User: The target is the outer-membrane lipoprotein LolB from Rhodoferax: MWYGKLLLRTHADPANQQGLAQTFNASFELQGNAQTGQLRLSTPLGTTAALVEWTSQEAKLNLPGKTQSFTNLDTLSQQLLGTVVPVAGFFDWLRGIDRPINGWSVDLSEFEQGKIGAHRQHPTPAAELRLLLEQ

The starting design is a 75-residue minibinder: MREYELILKGLEALYKDKGLENSYLYVMRKVELEKAVKAPEGSERAKRIIRWVKEVLRQNPEVADGVAEKVKEIQ

Predicted starting complex, target first:
């Protein structure tokens, strides 16, 4: 099980005029593996805002007052975060494995300090992700 | 109308216009602002939520501009 802080920044996408450039911070709790697991996202004030659960067959998103099912984590993350985020790939990065995933490049230069950075330029919108592990 | 009530209404209007009322970014902010609306005016809970929401707007200038425009339309 991993927990810590997450920052996600998405840039404006000129190809999608309905998009909205945003930066958000959350606390995260992640458990399981790429095939079966759970990700909990909480606001910086401590309120659980999203619970993500997956198996090899499906992914479920629980928001306050709403539950949605998805075929997989990629389609779920597109709905939840406005862009595809490779949540299943986090398990490699959290173990210190430098593996590019779906256009994301990872920066593990500060991994010993519990810091993981990742970014994607293509496909658009460009995105940046930062994880700070807490014990 | 209290400041955080205006922010909540502006945020709701902005995200509905974008078709994003089901996104985490909206839900996260709405959940906390709704707590502030229900809290006693001037309470420490309401003050903490307002402070956080203002920081979110500072970090997200495009959202802040959109909320301000929607608030003008309400008033």
């Amino acid at each position: 099980m991993w927990y810590g802080k997450l920052l996600l920044r998405t840039h404006a996408d000129p190809a999608n005029q309905q998009g909205l450039a945003q930066t958000f911070n959350a606390s995260f709790e992640l458990q399981g593996n790429a095939q079966t697991g759970q990700l909990r996202l909480s606001t910086p004030l401590g309120t659980t805002a999203a619970l993500v659960e997956w198996t090899s067959q499906e992914a479920k998103l629980n928001l306050p007052g709403k539950t949605q099912s998805f075929t997989n984590l990629d389609t779920l993350s597109q709905q939840l975060l406005g862009t595809v985020v490779p949540v299943a790939g986090f398990f490699d990065w959290l173990r210190g494995i430098d593996r590019p995933i779906n256009g994301w490049s990872v920066d593990l230069s500060e991994f010993e300090q519990g810091k993981i950075g990742a970014h994607r330029q293509h496909p658009t919108p460009a995105a940046e992700l930062r994880l700070l592990l807490e014990q | 109308m209290r400041e955080y009530e205006l922010i909540l209404k502006g945020l709701e209007a902005l995200y509905k216009d974008k078709g994003l009322e089901n996104s985490y970014l909206y839900v996260m902010r709405k959940v906390e602002l709704e707590k502030a609306v229900k809290a006693p005016e001037g309470s420490e809970r309401a003050k903490r939520i307002i402070r956080w929401v203002k920081e979110v707007l500072r970090q997200n200038p495009e959202v802040a501009d959109g909320v301000a425009e929607k608030v003008k339309e309400i008033q």

Where do they meet?

Expert: Every structure here, and every gain, loss or tie, is computed rather than measured. The binder's second helix lies across a largely nonpolar patch formed by target Phe24, Leu41, Ala49 and Leu80, and reaches the target loop carrying Thr43, Leu45 and Thr47. The third helix also meets that loop, while the first and fourth lie near target Leu20.

User: Binder Arg29 hydrogen-bonds to target Gln22, and binder Glu32 to target Thr43 and Thr47. Give me a call on arginine 29 to lysine with glutamate 32 to phenylalanine: keep, cut, or indifferent?

Expert: Cut; predicted binding worsens, and no reliable pose emerges. Phenylalanine cannot hydrogen-bond to the threonines, a plausible cause, though either replacement could contribute.

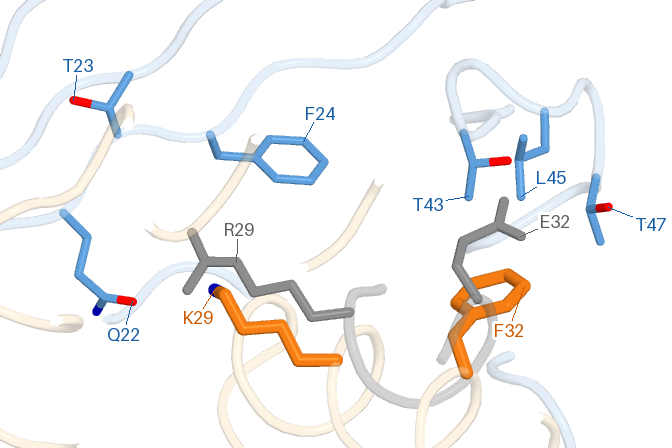
Arginine 29 to lysine and glutamate 32 to phenylalanine, old side chains gray and new orange, with target Gln22, Thr43 and Thr47 in blue. Dashes in these pictures mark polar contacts in a single prediction; some don't hold up in repeat predictions, and the text doesn't count them.

User: Binder Glu3 has no steady contact, while Tyr24 rests against target Phe24, Leu41, Ala49, Ala50 and Leu80. I need a binder at least as good as the start. Does glutamate 3 to arginine with tyrosine 24 to leucine clear that bar?

Expert: Yes, it is predicted to surpass it, so both carry forward. Binder Leu24 keeps a backbone hydrogen bond with target Leu80 and trades the alanines for target Leu81. Binder Val27, Met28 and Val31 gain contacts, suggesting that the smaller side chain lets the helix settle, though its effect is not isolated.

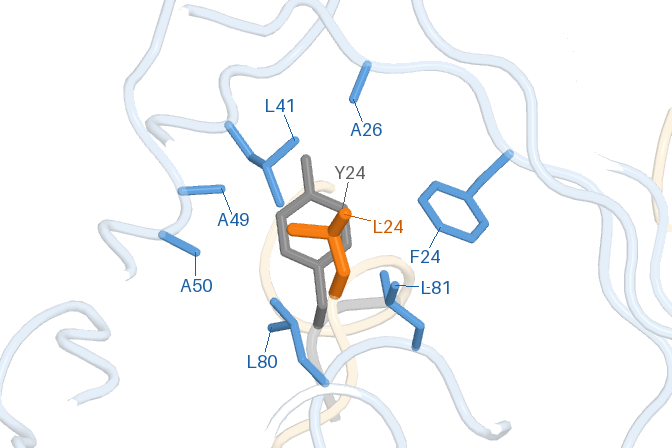
Tyrosine 24 to leucine, among target Phe24, Leu41, Leu80 and Leu81.

User: Binder Asn22 now hydrogen-bonds to target Lys66 and Gln79. Would asparagine 22 to serine hurt the grip?

Expert: No, it is predicted to improve it, and joins the best design so far. Serine bonds to target Lys66 and Gln68 while resting against Gln79. Its compact hydroxyl may fit this polar cluster more comfortably.

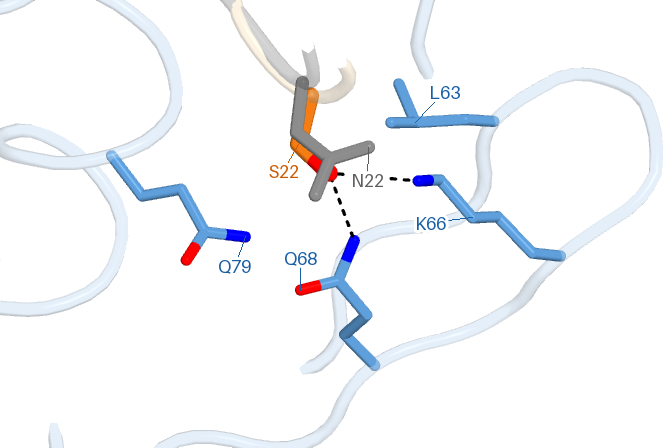
Asparagine 22 to serine, beside target Lys66, Gln68 and Gln79.

User: Binder Lys18 touches target Leu20, and binder Glu32 holds the two threonines. Your call on lysine 18 to isoleucine with glutamate 32 to tryptophan?

Expert: Cut; predicted binding worsens sharply, with no dependable pose. Tryptophan may crowd the target loop while giving up glutamate's hydrogen bonds, but isoleucine could share the blame.

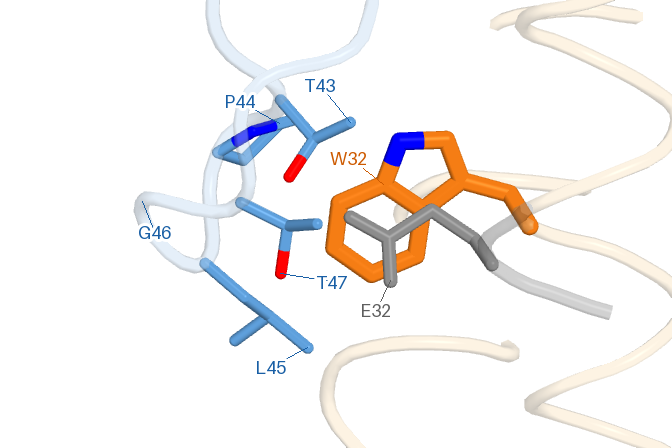
Glutamate 32 to tryptophan, by target Thr43, Leu45 and Thr47.

User: Binder Ile49 touches target Leu45, and binder Trp52 covers target Thr43, Pro44 and Leu45. Does isoleucine 49 to valine with tryptophan 52 to isoleucine at least match the best design so far?

Expert: No, it falls short in the predictions. Valine only grazes target Leu45, and isoleucine touches that residue alone. The smaller pair probably covers too little of the loop.

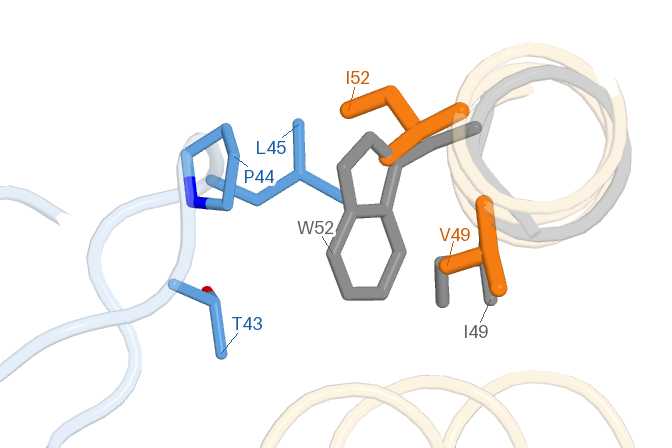
Isoleucine 49 to valine and tryptophan 52 to isoleucine, with target Thr43, Pro44 and Leu45.

User: Binder Ser22 bonds to target Lys66 and Gln68. Would serine 22 to proline hurt?

Expert: Yes, it is expected to weaken binding. Proline makes only faint contact and has no hydroxyl, so the lost bonds likely matter. Its ring may also constrain the binder's loop.

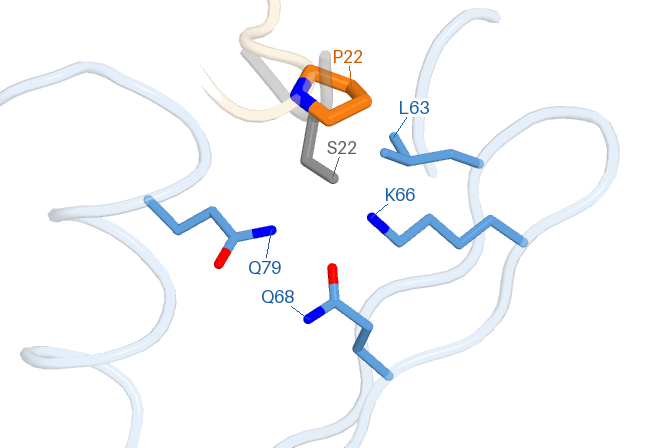
Serine 22 to proline, near target Lys66, Gln68 and Gln79.

User: Binder Glu32 bonds to the target threonines, and binder Glu62 leans on target Leu20. Keep or cut glutamate 32 to valine with glutamate 62 to proline?

Expert: Cut; computed binding is far worse, and the binder cannot be placed reliably. Valine lacks hydrogen-bonding groups on its side chain, and proline may disturb the fourth helix.

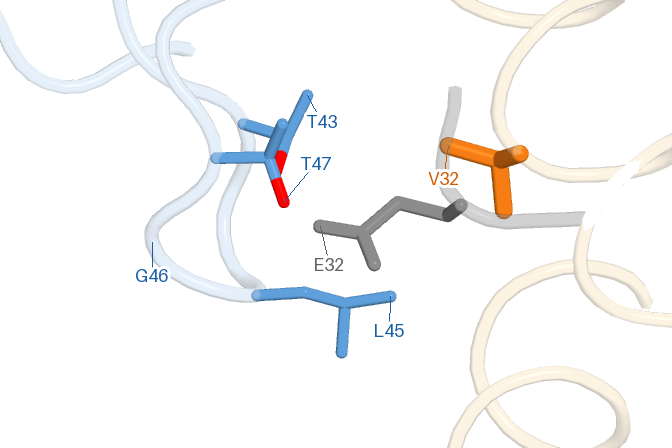
Glutamate 32 to valine, beside target Thr43, Leu45 and Thr47.

User: Binder Lys18 meets target Leu20, and binder Trp52 spans target Thr43 to Leu45. Does lysine 18 to isoleucine with tryptophan 52 to threonine clear the bar?

Expert: No, predicted binding falls far short. Threonine reaches only target Leu45, isoleucine skims target Leu20, and binder Tyr15 and Leu20 lose their packing there. Thinner coverage of both loops probably explains it.

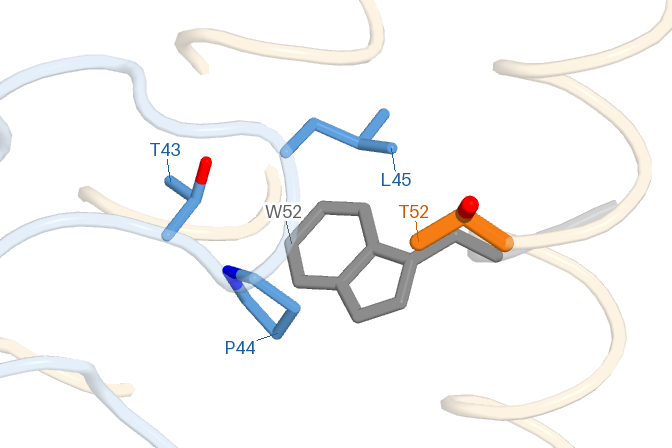
Tryptophan 52 to threonine, with target Thr43, Pro44 and Leu45.

User: Would glutamate 62 to serine hurt, given that glutamate's contact with target Leu20?

Expert: No, predicted binding holds steady. Serine only brushes target Leu20 and Ala21, so the longer side chain seems dispensable. With no gain, binder Glu62 stays.

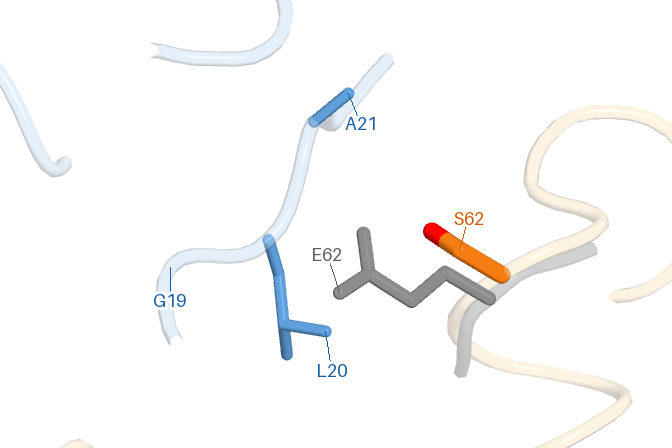
Glutamate 62 to serine, near target Leu20 and Ala21.

User: Binder Leu24 sits in the nonpolar patch, and Leu25 touches target Gln22 and Phe24. Your call on leucine 24 to arginine with leucine 25 to phenylalanine?

Expert: Cut; modelled binding drops steeply. Phenylalanine retains its neighbors, but arginine touches only target Leu80, without the backbone bond, and binder Ser22 loses its contacts. A charge is probably unwelcome in this patch, although the step does not separate the two replacements.

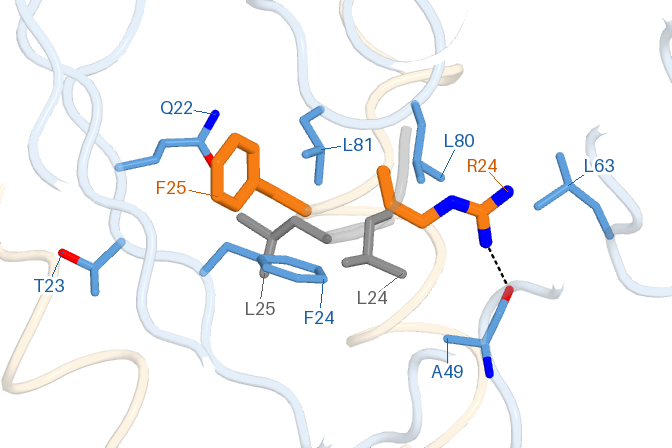
Leucine 24 to arginine and leucine 25 to phenylalanine, among target Gln22, Phe24 and Leu80.

User: From those same leucines and contacts, does leucine 24 to methionine with leucine 25 to serine meet the bar?

Expert: Yes, it is a predicted match, though the leucines stay. Methionine preserves the backbone bond and most of the packing, while serine and binder Arg29 hydrogen-bond to target Gln22. The patch seems to accept another flexible nonpolar residue, with a polar one at its edge.

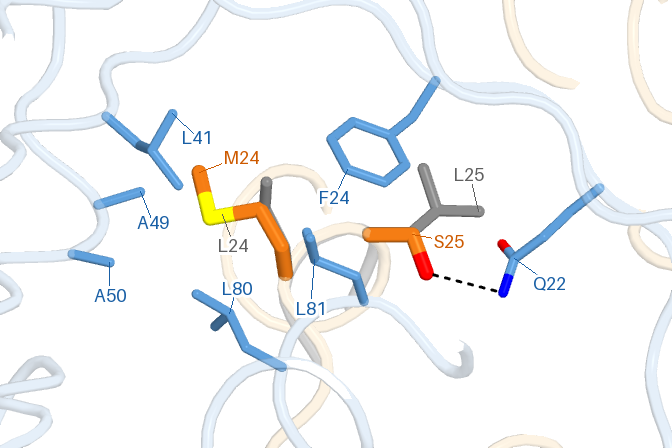
Leucine 24 to methionine and leucine 25 to serine, among target Gln22, Phe24, Leu41 and Leu80.

User: Binder Leu24 fills that patch, and Lys35 hydrogen-bonds to target Thr47. Would leucine 24 to tyrosine with lysine 35 to aspartate hurt the grip?

Expert: Yes, predicted binding weakens greatly, leaving no trustworthy pose. The starting design docks with tyrosine, so suspicion falls more on aspartate, which is shorter than lysine and oppositely charged.

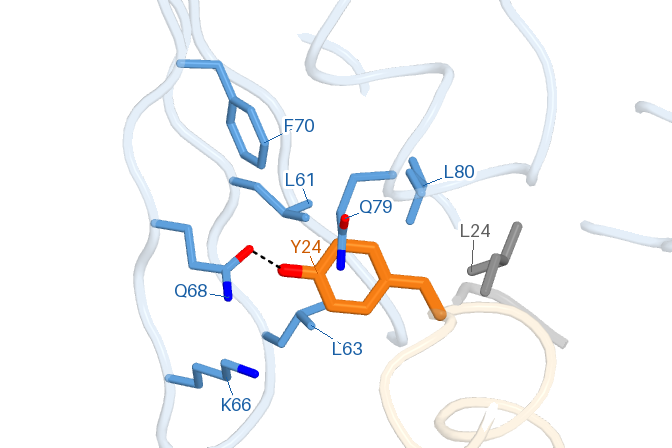
Leucine 24 to tyrosine, with target Leu63, Gln79 and Leu80.

User: Binder Leu20 touches the target's own Leu20, and binder Lys35 holds target Thr47. Keep or cut leucine 20 to threonine with lysine 35 to threonine?

Expert: Cut; predicted binding is much worse. Neither threonine keeps a steady contact, and binder Tyr15 and Glu62 also leave target Leu20. Both new side chains may be too short.

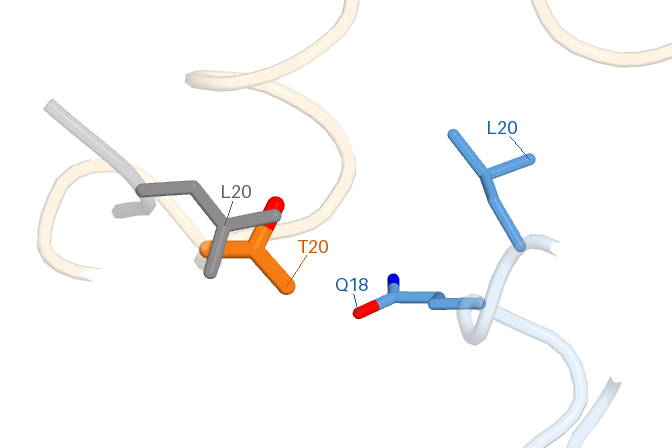
Leucine 20 to threonine, near target Gln18 and Leu20.

User: Binder Lys18 lies against target Leu20, and binder Ser22 bonds to target Lys66 and Gln68. Is lysine 18 to threonine with serine 22 to glutamine at least as good?

Expert: No, it is predicted to fall short. Threonine loses target Leu20, and glutamine exchanges serine's bonds for one to target Gln79. Either the lost packing or the rearranged bonding could be responsible.

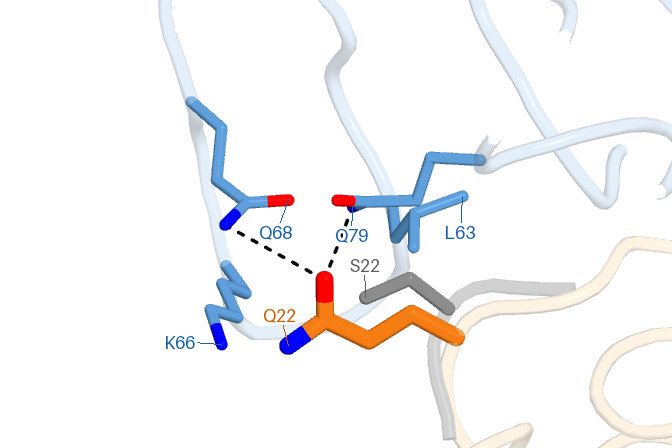
Serine 22 to glutamine, beside target Lys66, Gln68 and Gln79.

User: Binder Glu21 has no lasting target contact. Would glutamate 21 to glutamine hurt?

Expert: No, binding is expected to hold steady. Glutamine finds no partner either, so this loop charge seems unimportant, and glutamate stays.

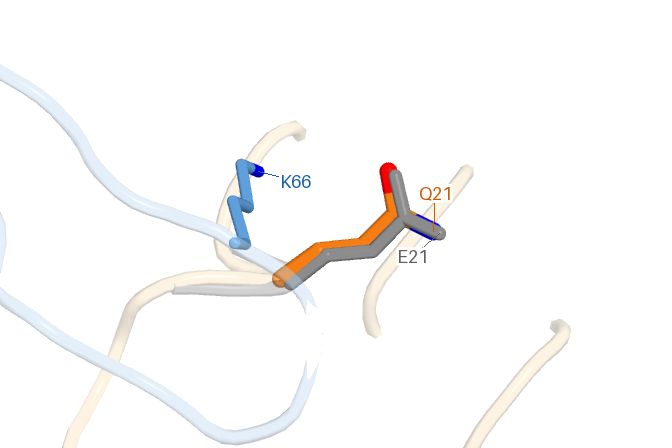
Glutamate 21 to glutamine, with target Lys66.

User: Binder Lys35 both touches and hydrogen-bonds to target Thr47. Your call on lysine 35 to threonine alone?

Expert: Cut; predicted binding worsens severely, and no convincing pose remains. This step isolates the lysine, whose long reach and terminal amine are probably needed to engage the target loop.

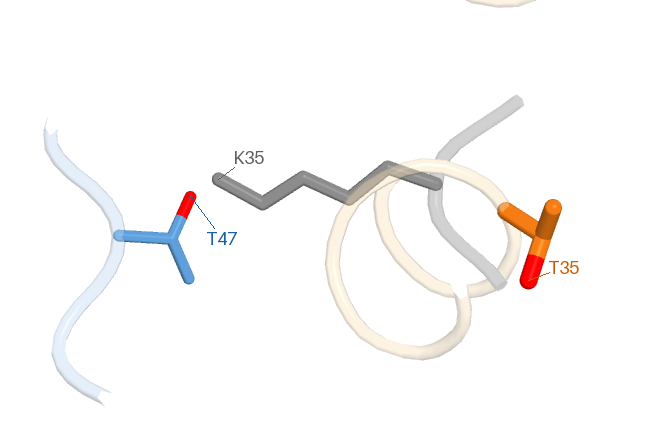
Lysine 35 to threonine, overlaid on the earlier design's pose beside target Thr47.

User: Binder Ser22 bonds to target Lys66 and Gln68, while binder Ser23 grazes target Gln79 and Leu80. Does serine 22 to asparagine with serine 23 to asparagine clear the bar?

Expert: Yes, predicted binding matches, so the best design so far is unchanged. Binder Asn22 keeps both bonds and adds one to target Gln79, while binder Asn23 makes only glancing contacts. An extra hydrogen bond need not bring a gain.

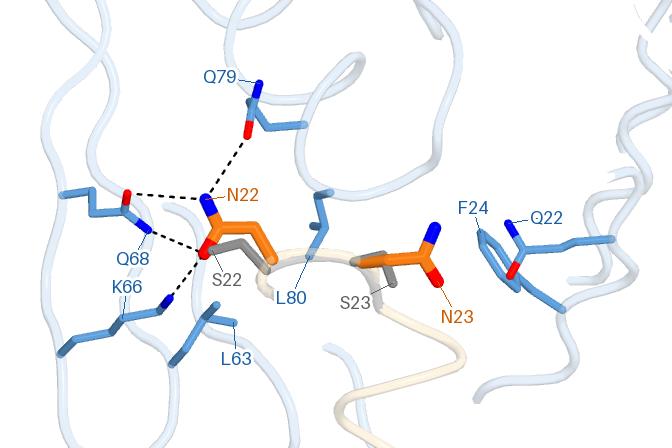
Serines 22 and 23 to asparagine, among target Gln22, Lys66, Gln68 and Gln79.

User: Binder Ser23 still only grazes the target, and Arg29 now has no steady partner. Would serine 23 to asparagine with arginine 29 to leucine hurt?

Expert: No, it is predicted to improve binding greatly, and both carry forward. Binder Asn23 hydrogen-bonds to target Gln22, and binder Met28 gains target Ala26. Leucine makes no steady contact, so contacts do not explain its part. Removing arginine may free target Gln22 for asparagine, but neither replacement earns the credit alone.

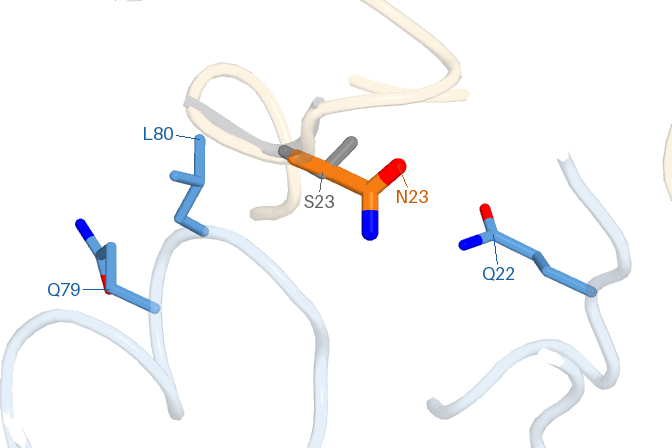
Serine 23 to asparagine, near target Gln22, Gln79 and Leu80.

User: Binder Asn23 bonds to target Gln22, and binder Glu32 to target Thr43 and Thr47. Keep or cut asparagine 23 to serine with glutamate 32 to isoleucine?

Expert: Cut; computed binding is far worse. Serine loses target Gln22. Isoleucine still touches target Thr43 and Leu45 but forms no hydrogen bonds, and binder Lys35 loses its bond too. Packing apparently cannot make up for these polar links.

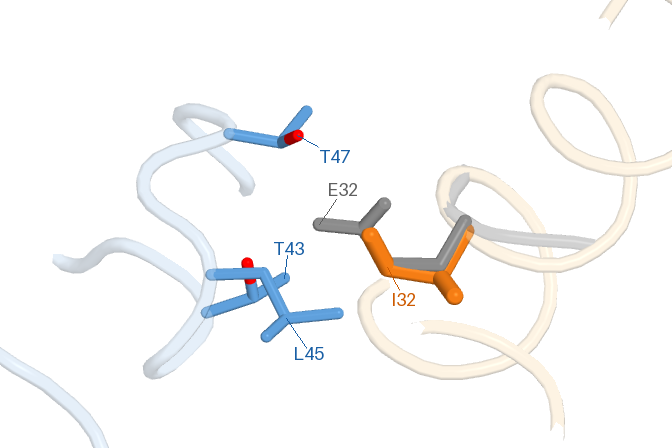
Glutamate 32 to isoleucine, beside target Thr43, Leu45 and Thr47.

User: Which design comes out best overall?

Expert: The one combining glutamate 3 to arginine, asparagine 22 to serine, serine 23 to asparagine, tyrosine 24 to leucine and arginine 29 to leucine. Its interface is confidently modelled, and its predicted binding is far better than the start's.

Its sequence is: MRRYELILKGLEALYKDKGLESNLLYVMLKVELEKAVKAPEGSERAKRIIRWVKEVLRQNPEVADGVAEKVKEIQ

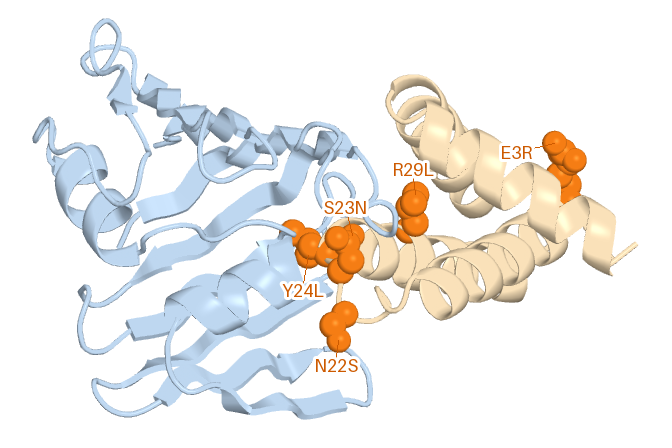
The final complex, target pale blue and binder pale orange, with side chains that differ from the start as orange spheres.

User: What does this target want from a binder?

Expert: The predictions favor a nonpolar center flanked by hydrogen bonds. Binder position 24 suits leucine, or perhaps methionine, against target Phe24, Leu41 and Leu80. On one side, they favor binder Ser22 facing target Lys66 and Gln68, and binder Asn23, paired with Leu29, reaching target Gln22. On the other, they favor binder Glu32 and Lys35 bonding to the target threonines, with bulky Ile49 and Trp52 from the binder covering target Leu45. The case for binder Lys35 is direct, whereas that for Glu32 rests on paired replacements.

On the binder, they disfavor proline at 22 and threonine at 35. Paired steps also argue against arginine at 24, nonpolar residues at 32, smaller ones at 52, and losing the packing of 18 and 20 around target Leu20. Binder positions 21 and 62 tolerate the polar replacements tried.